# Antibody substitutions at an arginine-centred site on a sulfate permease

An arginine projecting from a β-strand marked the centre of the site on the target, a sulfate permease from Bacillaceae, or possibly one domain of it. The binder was an antibody Fv, numbered sequentially along each chain.

Target sequence: MKVTSTFDVAVDRRTYFVTGQVFFASVTDLIEAFDLKESAKEVVIDLTHAHVWDDSAVAAIDKIVIKLRENGTVVRLHGLNAPSSHLIDKLAVHKQEGAKLSGH

Starting design: VH: EVKLEESGGGLVQPGGSMKLSCVASGFTFNVYEINWVRQSPEKGLEWVAEIFIDGNKSVTYYAESVKGRFTISSDKSKRSVYLQMNNLRAEDTGIYFCSLKLWTPWYWGQGTLVTVSS VL: QAVVTQESALTTSPGETVTLTCRSSTGAVSDGYVANWVQEKPDHLFTGLIGGTSIRNPGVPARFSGSLIGDKAALTITGAQTDDEAIYFCALRSPSLVVFGGGTKLTVL

Predicted starting complex, target first:
Amino acid sequence: MKVTSTFDVAVDRRTYFVTGQVFFASVTDLIEAFDLKESAKEVVIDLTHAHVWDDSAVAAIDKIVIKLRENGTVVRLHGLNAPSSHLIDKLAVHKQEGAKLSGH
Amino acid sequence: EVKLEESGGGLVQPGGSMKLSCVASGFTFNVYEINWVRQSPEKGLEWVAEIFIDGNKSVTYYAESVKGRFTISSDKSKRSVYLQMNNLRAEDTGIYFCSLKLWTPWYWGQGTLVTVSS
Amino acid sequence: QAVVTQESALTTSPGETVTLTCRSSTGAVSDGYVANWVQEKPDHLFTGLIGGTSIRNPGVPARFSGSLIGDKAALTITGAQTDDEAIYFCALRSPSLVVFGGGTKLTVL
Repeated sequence: MKVTSTFDVAVDRRTYFVTGQVFFASVTDLIEAFDLKESAKEVVIDLTHAHVWDDSAVAAIDKIVIKLRENGTVVRLHGLNAPSSHLIDKLAVHKQEGAKLSGH
Repeated sequence: EVKLEESGGGLVQPGGSMKLSCVASGFTFNVYEINWVRQSPEKGLEWVAEIFIDGNKSVTYYAESVKGRFTISSDKSKRSVYLQMNNLRAEDTGIYFCSLKLWTPWYWGQGTLVTVSS
Repeated sequence: QAVVTQESALTTSPGETVTLTCRSSTGAVSDGYVANWVQEKPDHLFTGLIGGTSIRNPGVPARFSGSLIGDKAALTITGAQTDDEAIYFCALRSPSLVVFGGGTKLTVL
């Protein structure tokens, strides 16, 4: 499992590219690869070349997303395959389609 | 049931302005994406603008052909997204759709016609 | 900028399997894009079919499937029906950019 990143100054956006298998044995390396104190306008987590296998991987993604959002950052997941998307839709708390209101 | 209703289209002269509205209902969530897409005989479907909403924050992106002239915005309390179109040109003529993406589901409205003509 | 290319027209028969393709001018679709497929019927009635390259929208019949074939995205209709006669658009998406293909007119005879 490998993580690289790029920064687009014009739109104040950091993109993290995650490659490989994300599961209980790789989640620590995943979390450590992110600058969770960064206050960019947007962070994109590109999972086009990644696979999310278990609840530990989902929990790690949730932690990253929630921590970045605490800095006021807009966070977007991009490129989930169907199995990974299905798992995240069922298990993740950071974003649930049609399941939860966050409105005030 | 998800519903999208566009409004605000009509006839406008070149150089004029127009504001389109999209009311999106039938869903409950904090994170979603709305796009404006237009259709014309000459260019087919053309993406115009995006707003990605993440709670109380958002980011916007624009097609190069409309950058600087169009502004996408939202009013979460009215469940509405707007497209302010300024300095309109004949090539902006088309049917404008809003589309909502909720990860897997991708919903489209019925469209509103914008005609830019003398 | 990428140009997204689709077959302009395809003809099939009821019960046949037909595959529509979607190609980027800049490289493999999997290099930073996901593919979405939308169906247009008269008059300008758009129905989203596939998002995330392979994820079917709720309520879309199982005969519609999305995949990657080589460098291209593909929409496959397994067991085409006469009611599937429509224009099918591919959209290639990144976080900040959407590019539509020209659409494929599918005729079912």

All structures and binding outcomes here were predicted, with no affinity measurements behind them.

In the starting model, that arginine, target Arg76, formed a salt bridge with heavy-chain Glu50 and lay against heavy-chain Phe52. Heavy-chain Asp54 paired with target Arg69, while the light chain met target Arg13, His78 and Ala82. Each variant was compared with the working design, the best up to that point.

## Heavy-chain L102A, light-chain S30Q and D31L

Together, L102A, S30Q and D31L were predicted to be harmless, without improving on the start. Heavy-chain position 102, in CDR-H3, had no stable contact as leucine or alanine. In CDR-L1, Gln30 grazed target His49 as serine had, while Leu31 lost aspartate's faint contact with it. A new salt bridge from heavy-chain Glu33 to target Arg76 brought no net benefit, and the working design stayed unchanged.

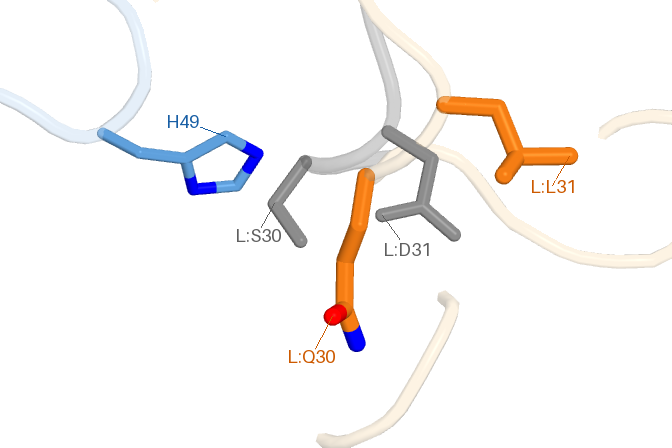
Light-chain S30Q and D31L near target His49, with old side chains gray, new ones orange and target residues blue. In every panel, a dashed line is a polar contact in that particular model; the description keeps to bonds found in a majority of the models.

## Heavy-chain V31T and S58D

The predicted effect of V31T and S58D was neutral. In CDR-H1, threonine's hydroxyl allowed a hydrogen bond to target Arg69, which valine had only brushed. In CDR-H2, Asp58 remained as peripheral to target Lys41 and Val74 as serine had been. Heavy-chain Glu33 again reached target Arg76, and heavy-chain Thr104 bonded to target Ser85, but these additions did not translate into an advantage. Neither substitution was kept.

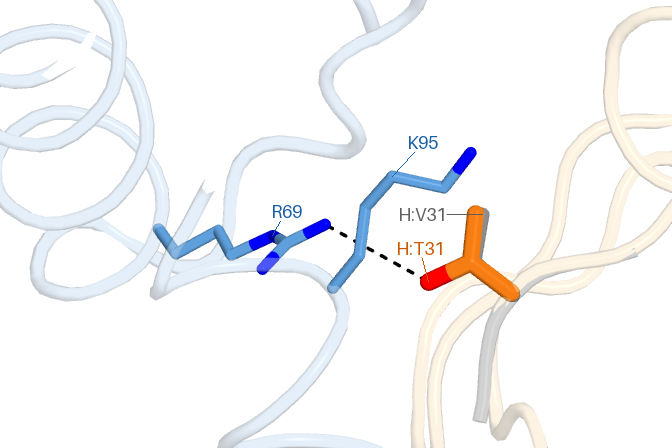
Heavy-chain V31T with target Arg69 and Lys95.

## Light-chain V34T and S94G

V34T with S94G was predicted to be harmful and was discarded. Val34 in CDR-L1 had rested against target His78, which Ser94 in CDR-L3 touched lightly. The variant could not be placed reliably on the target. A more polar neighbour for the histidine ring or a more flexible loop might have been responsible.

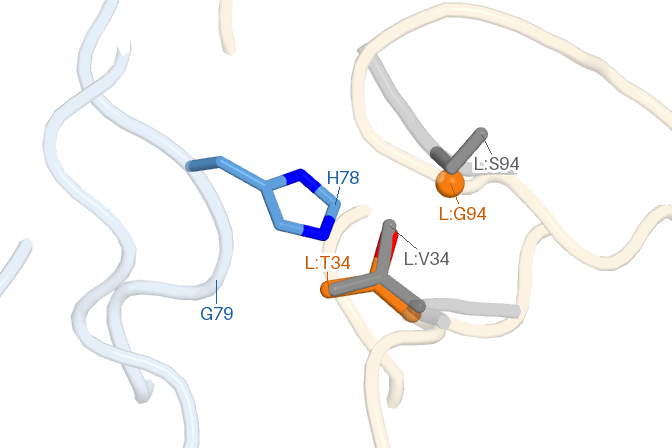
Light-chain V34T and S94G beside target His78 and Gly79.

## Heavy-chain E33K and L102P, light-chain S96A

E33K, L102P and S96A had a strongly negative predicted effect and were dropped. No dependable binding geometry emerged. Neither heavy-chain position had a steady contact in the working design, but lysine put a positive charge within possible reach of target Arg76, and proline could have constrained CDR-H3. Light-chain Ala96 also lacked the hydroxyl with which serine had bonded to target Arg13.

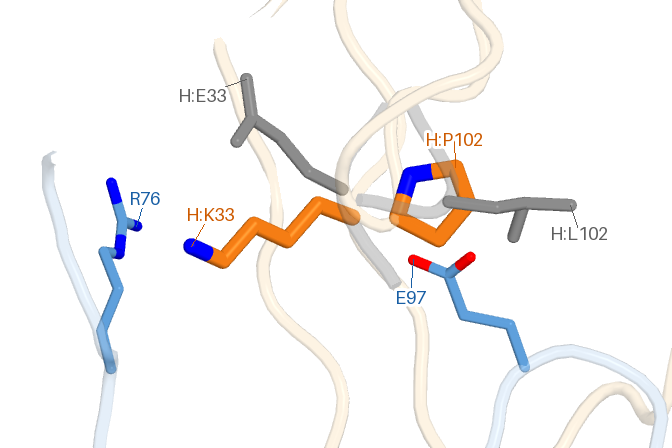
Heavy-chain E33K and L102P laid onto the earlier design's pose, with target Arg76 and Glu97.

## Heavy-chain N30L and D54E, light-chain S94D

The combination of N30L, D54E and S94D was predicted to be harmful and was not retained. Heavy-chain Asp54, in CDR-H2, had lain against target Arg69 and Val74, pairing with the arginine's charge and hydrogen-bonding to the backbone of target Val75. Glutamate kept the charge but added length, perhaps spoiling that fit. The variant's placement was uncertain, however, and the substitutions at heavy-chain Asn30 and light-chain Ser94, neither closely engaged before, could have contributed.

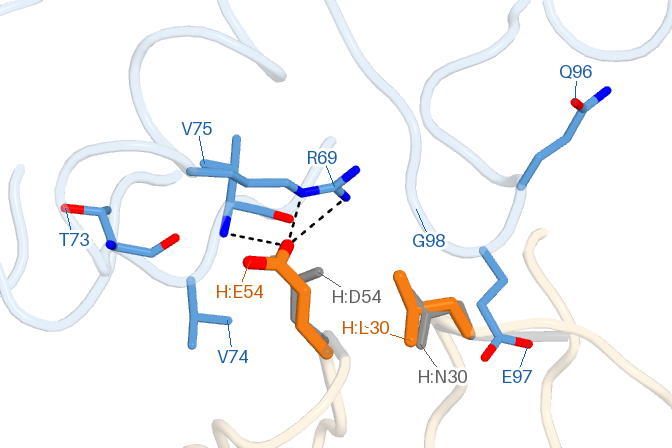
Heavy-chain D54E and N30L with target Arg69, Val74, Val75 and Glu97.

## Heavy-chain D54I, light-chain G32A and G52L

D54I, G32A and G52L were predicted to be very harmful and were rejected. The model gave no trustworthy arrangement. Heavy-chain Ile54 could supply neither aspartate's salt bridge nor its side-chain hydrogen bond. The light-chain substitutions added bulk where Gly32 had bonded through its backbone to target His78 and Gly52 had skimmed target Leu80.

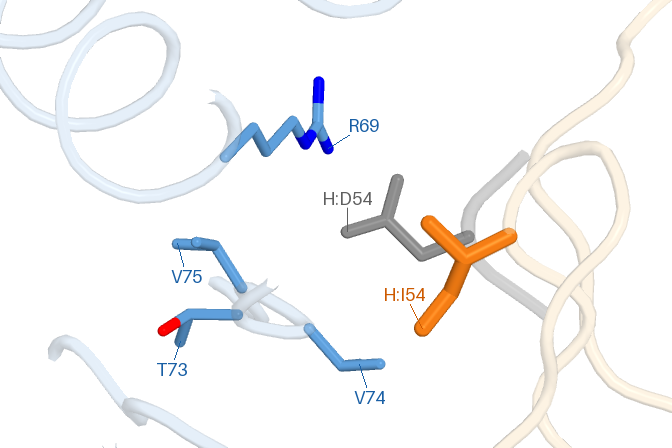
Heavy-chain D54I laid onto the earlier design's pose, with target Arg69, Val74 and Val75.

## Light-chain G32Y, S94Y and S96T

For G32Y, S94Y and S96T, the predicted effect was negative. Light-chain Tyr32 kept the backbone bond to target His78 and spread over target Phe17, Asp46, Thr48 and His49. Light-chain Thr96 still bonded to target Arg13, whereas Tyr94 made no stable contact. Elsewhere, hydrogen bonds from heavy-chain Tyr61 to target Arg13 and from light-chain Pro95 to target Arg76 disappeared, and light-chain Arg93 approached the like-charged Arg76. These costs may have outweighed the gains, which included the heavy-chain Glu33 salt bridge. The starting design remained in place.

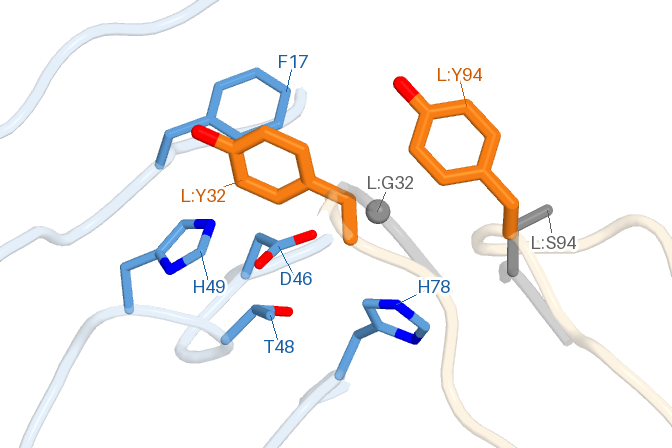
Light-chain G32Y and S94Y with target Phe17, Asp46, Thr48, His49 and His78.

## Heavy-chain F52Y and W103G

F52Y and W103G were predicted to be helpful, and this variant became the working design. Tyr52 preserved the ring's contact with target Val74 and Arg76 and added a hydrogen bond to the target Val75 backbone. Gly103 gave up tryptophan's packing against target Leu77 and Leu80. Heavy-chain Glu33 paired with target Arg76, although light-chain Arg93 also drew near it. Either the added bond or a less crowded CDR-H3 could have helped.

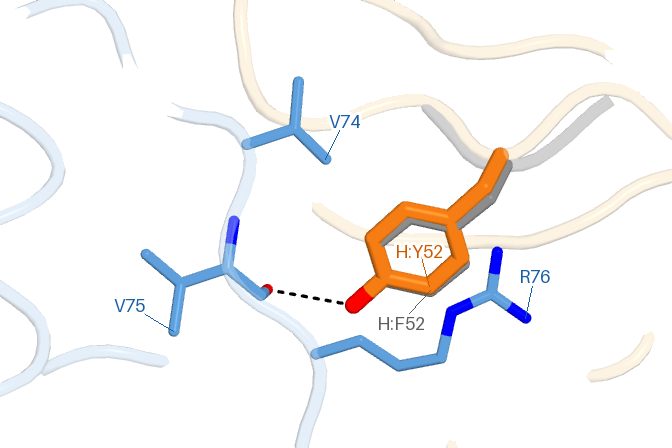
Heavy-chain F52Y with target Val74, Val75 and Arg76.

## Heavy-chain F29S and N30G, light-chain S94G

A large negative effect was predicted for F29S, N30G and S94G, so none was adopted. Heavy-chain Ser29 and Gly30 only skirted the target loop around Lys95, where Phe29 had made no steady contact and Asn30 only faint ones. Light-chain Gly94 stayed marginal to target His78, but neighbouring Pro95 lost its packing on target Val44 and His78. Heavy-chain Tyr61 also left target Val11. As in the earlier S94G variant, glycine may have loosened CDR-L3.

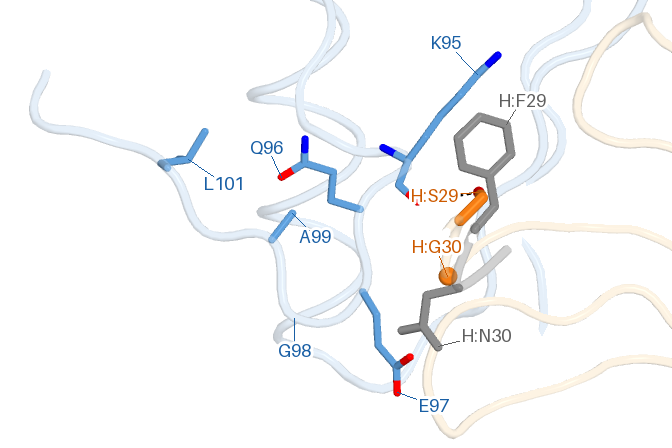
Heavy-chain N30G and F29S beside the target loop containing Lys95, Glu97 and Ala99.

## Heavy-chain G26T and N30P

G26T and N30P, both in CDR-H1, were predicted to be harmful and were set aside. Position 26 had no stable contact before or after, while Pro30 settled against target Gln96 in place of asparagine's glancing contacts. Heavy-chain Tyr61 lost target Val11, and light-chain Pro95 lost its backbone bond to target Arg76. A stiffer loop may have shifted the whole Fv.

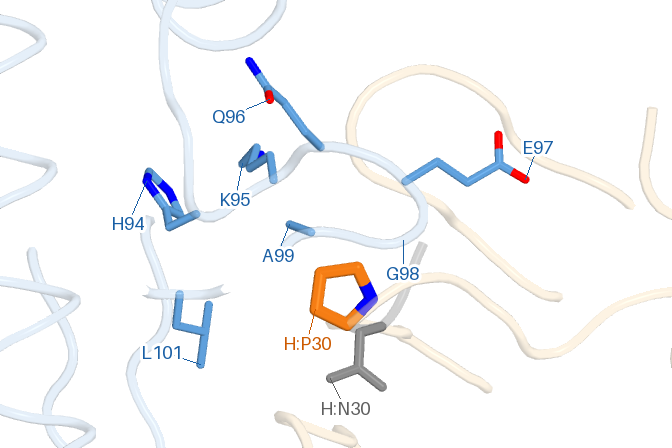
Heavy-chain N30P with target Lys95, Gln96 and Glu97.

## Heavy-chain K101I, light-chain I55N and R93Q

The predicted effect of K101I, I55N and R93Q was positive, and all were carried forward. Light-chain Gln93 removed the positive charge beside target Arg76 and lightly touched target His78. Light-chain Asn55, in CDR-L2, met target Ala82 as isoleucine had. Heavy-chain position 101 lost a positive charge too, but had no steady contact in either form. Reduced repulsion was a plausible explanation, though no substitution was tested alone.

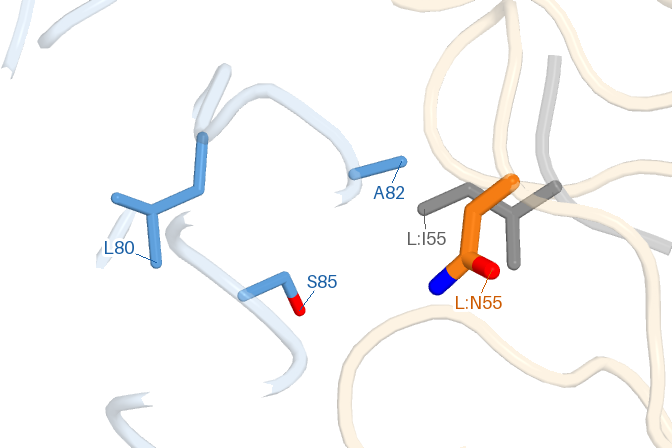
Light-chain I55N with target Leu80, Ala82 and Ser85.

## Heavy-chain F29S and N30S, light-chain S30A

F29S, N30S and S30A were predicted to be harmless but offered no gain and were not kept. Replacing weakly engaged residues, heavy-chain Ser29 bonded to the target Lys95 backbone and heavy-chain Ser30 lay against target Glu97. Light-chain Ala30 brushed target Thr48 and His49 much as before. F29S was therefore tolerable in this setting.

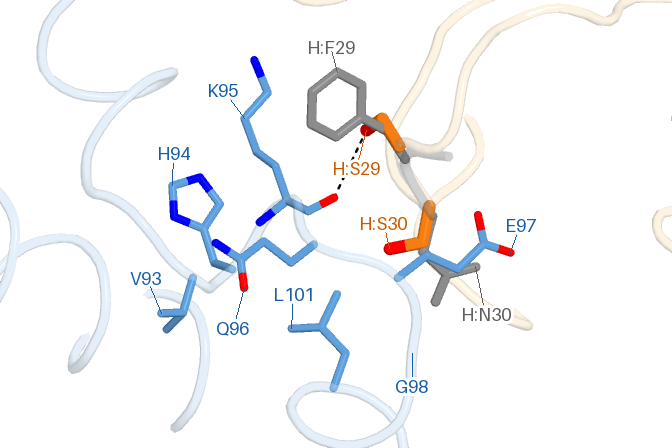
Heavy-chain N30S and F29S with target Lys95, Gln96 and Glu97.

## Heavy-chain I34V and Y52F, light-chain S94K

I34V, Y52F and S94K were predicted to be helpful and entered the working design. Restored heavy-chain Phe52 kept its packing on target Val74 and Arg76 but lost the bond to target Val75, suggesting that the hydroxyl was dispensable. Heavy-chain Val34, like isoleucine, made no steady contact, and light-chain Lys94 only grazed target His78, as serine had. Light-chain Pro95 lost its backbone bond to target Arg76. The contacts did not explain the improvement.

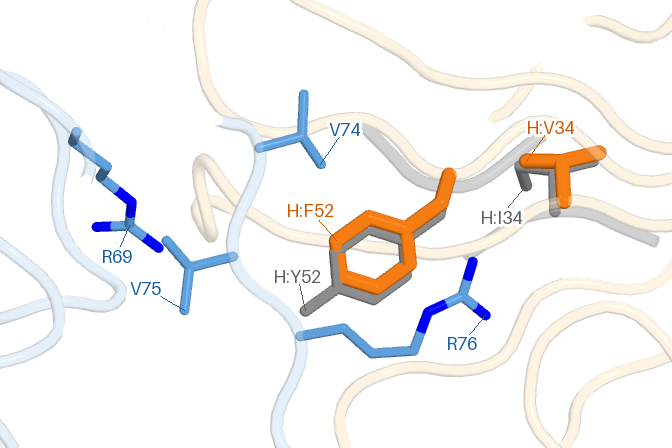
Heavy-chain Y52F and I34V with target Arg69, Val74, Val75 and Arg76.

## Heavy-chain D54N, light-chain P95H

D54N with P95H was predicted to be severely harmful, leaving the working design unchanged. No reliable complex was obtained. Heavy-chain Asn54 retained aspartate's size but lacked the charge for target Arg69. Light-chain His95 replaced the compact ring that had nestled against target Val44, Arg76 and His78. Either loss might have sufficed.

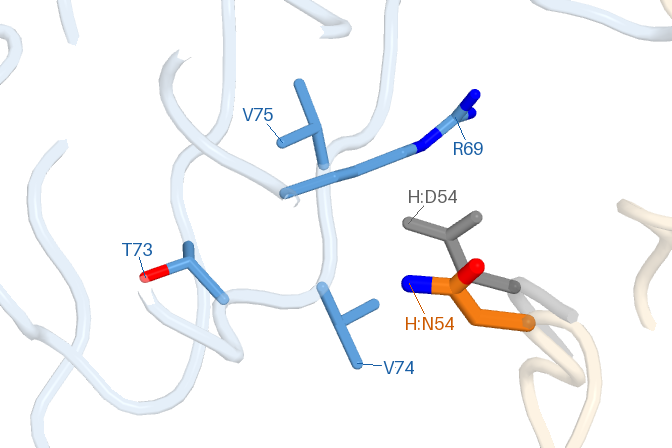
Heavy-chain D54N laid onto the earlier design's pose, with target Arg69, Val74 and Val75.

## Heavy-chain F52W and D54Y

The predicted effect of F52W and D54Y was strongly negative, and both were rejected. The binding geometry was again unresolved. The larger rings may have crowded the target strand at Val74 to Arg76, where phenylalanine and aspartate had fitted, and tyrosine could not replace the salt bridge to target Arg69.

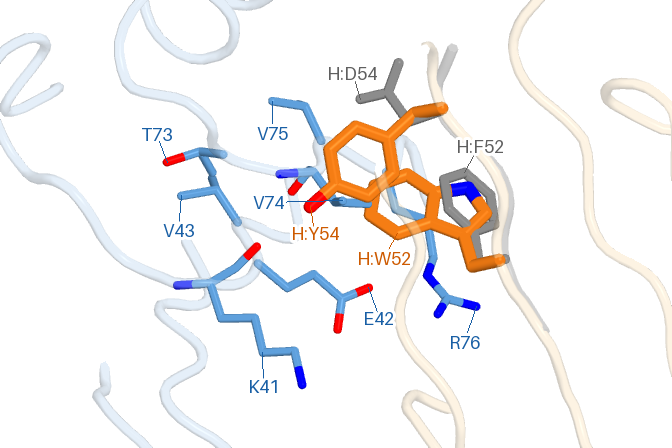
Heavy-chain F52W and D54Y laid onto the earlier design's pose, with target Val74, Val75 and Arg76.

## The final design and the preferences of the site

The best design carried heavy-chain I34V, K101I and W103G and light-chain I55N, R93Q and S94K. It was predicted to bind far better than the start, with a confidently modelled interface.

Final design: VH: EVKLEESGGGLVQPGGSMKLSCVASGFTFNVYEVNWVRQSPEKGLEWVAEIFIDGNKSVTYYAESVKGRFTISSDKSKRSVYLQMNNLRAEDTGIYFCSLILGTPWYWGQGTLVTVSS VL: QAVVTQESALTTSPGETVTLTCRSSTGAVSDGYVANWVQEKPDHLFTGLIGGTSNRNPGVPARFSGSLIGDKAALTITGAQTDDEAIYFCALQKPSLVVFGGGTKLTVL

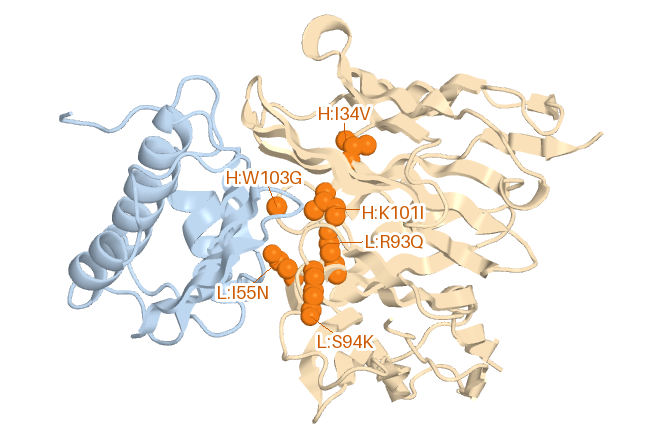
The final complex, with the target pale blue, the binder pale orange and side chains differing from the start as orange spheres.

The predictions favored surrounding target Arg76 with acidic heavy-chain Glu33 and Glu50, an aromatic ring at heavy-chain position 52 and neutral glutamine at light-chain position 93. They also favored a short acid at heavy-chain position 54 for target Arg69 and the Val75 backbone. Every variant replacing that aspartate fared worse, although each carried other substitutions.

Around this centre, the preferred models kept compact nonpolar light-chain Val34 and Pro95 against target His78, a hydroxyl at light-chain position 96 for target Arg13, and heavy-chain Val59 and Tyr61 against target Glu42. The predictions argued for avoiding positive charge directed at target Arg76, extra bulk at heavy-chain position 54 and glycine at light-chain position 94. Added contacts at the rim did not by themselves signal better predicted binding.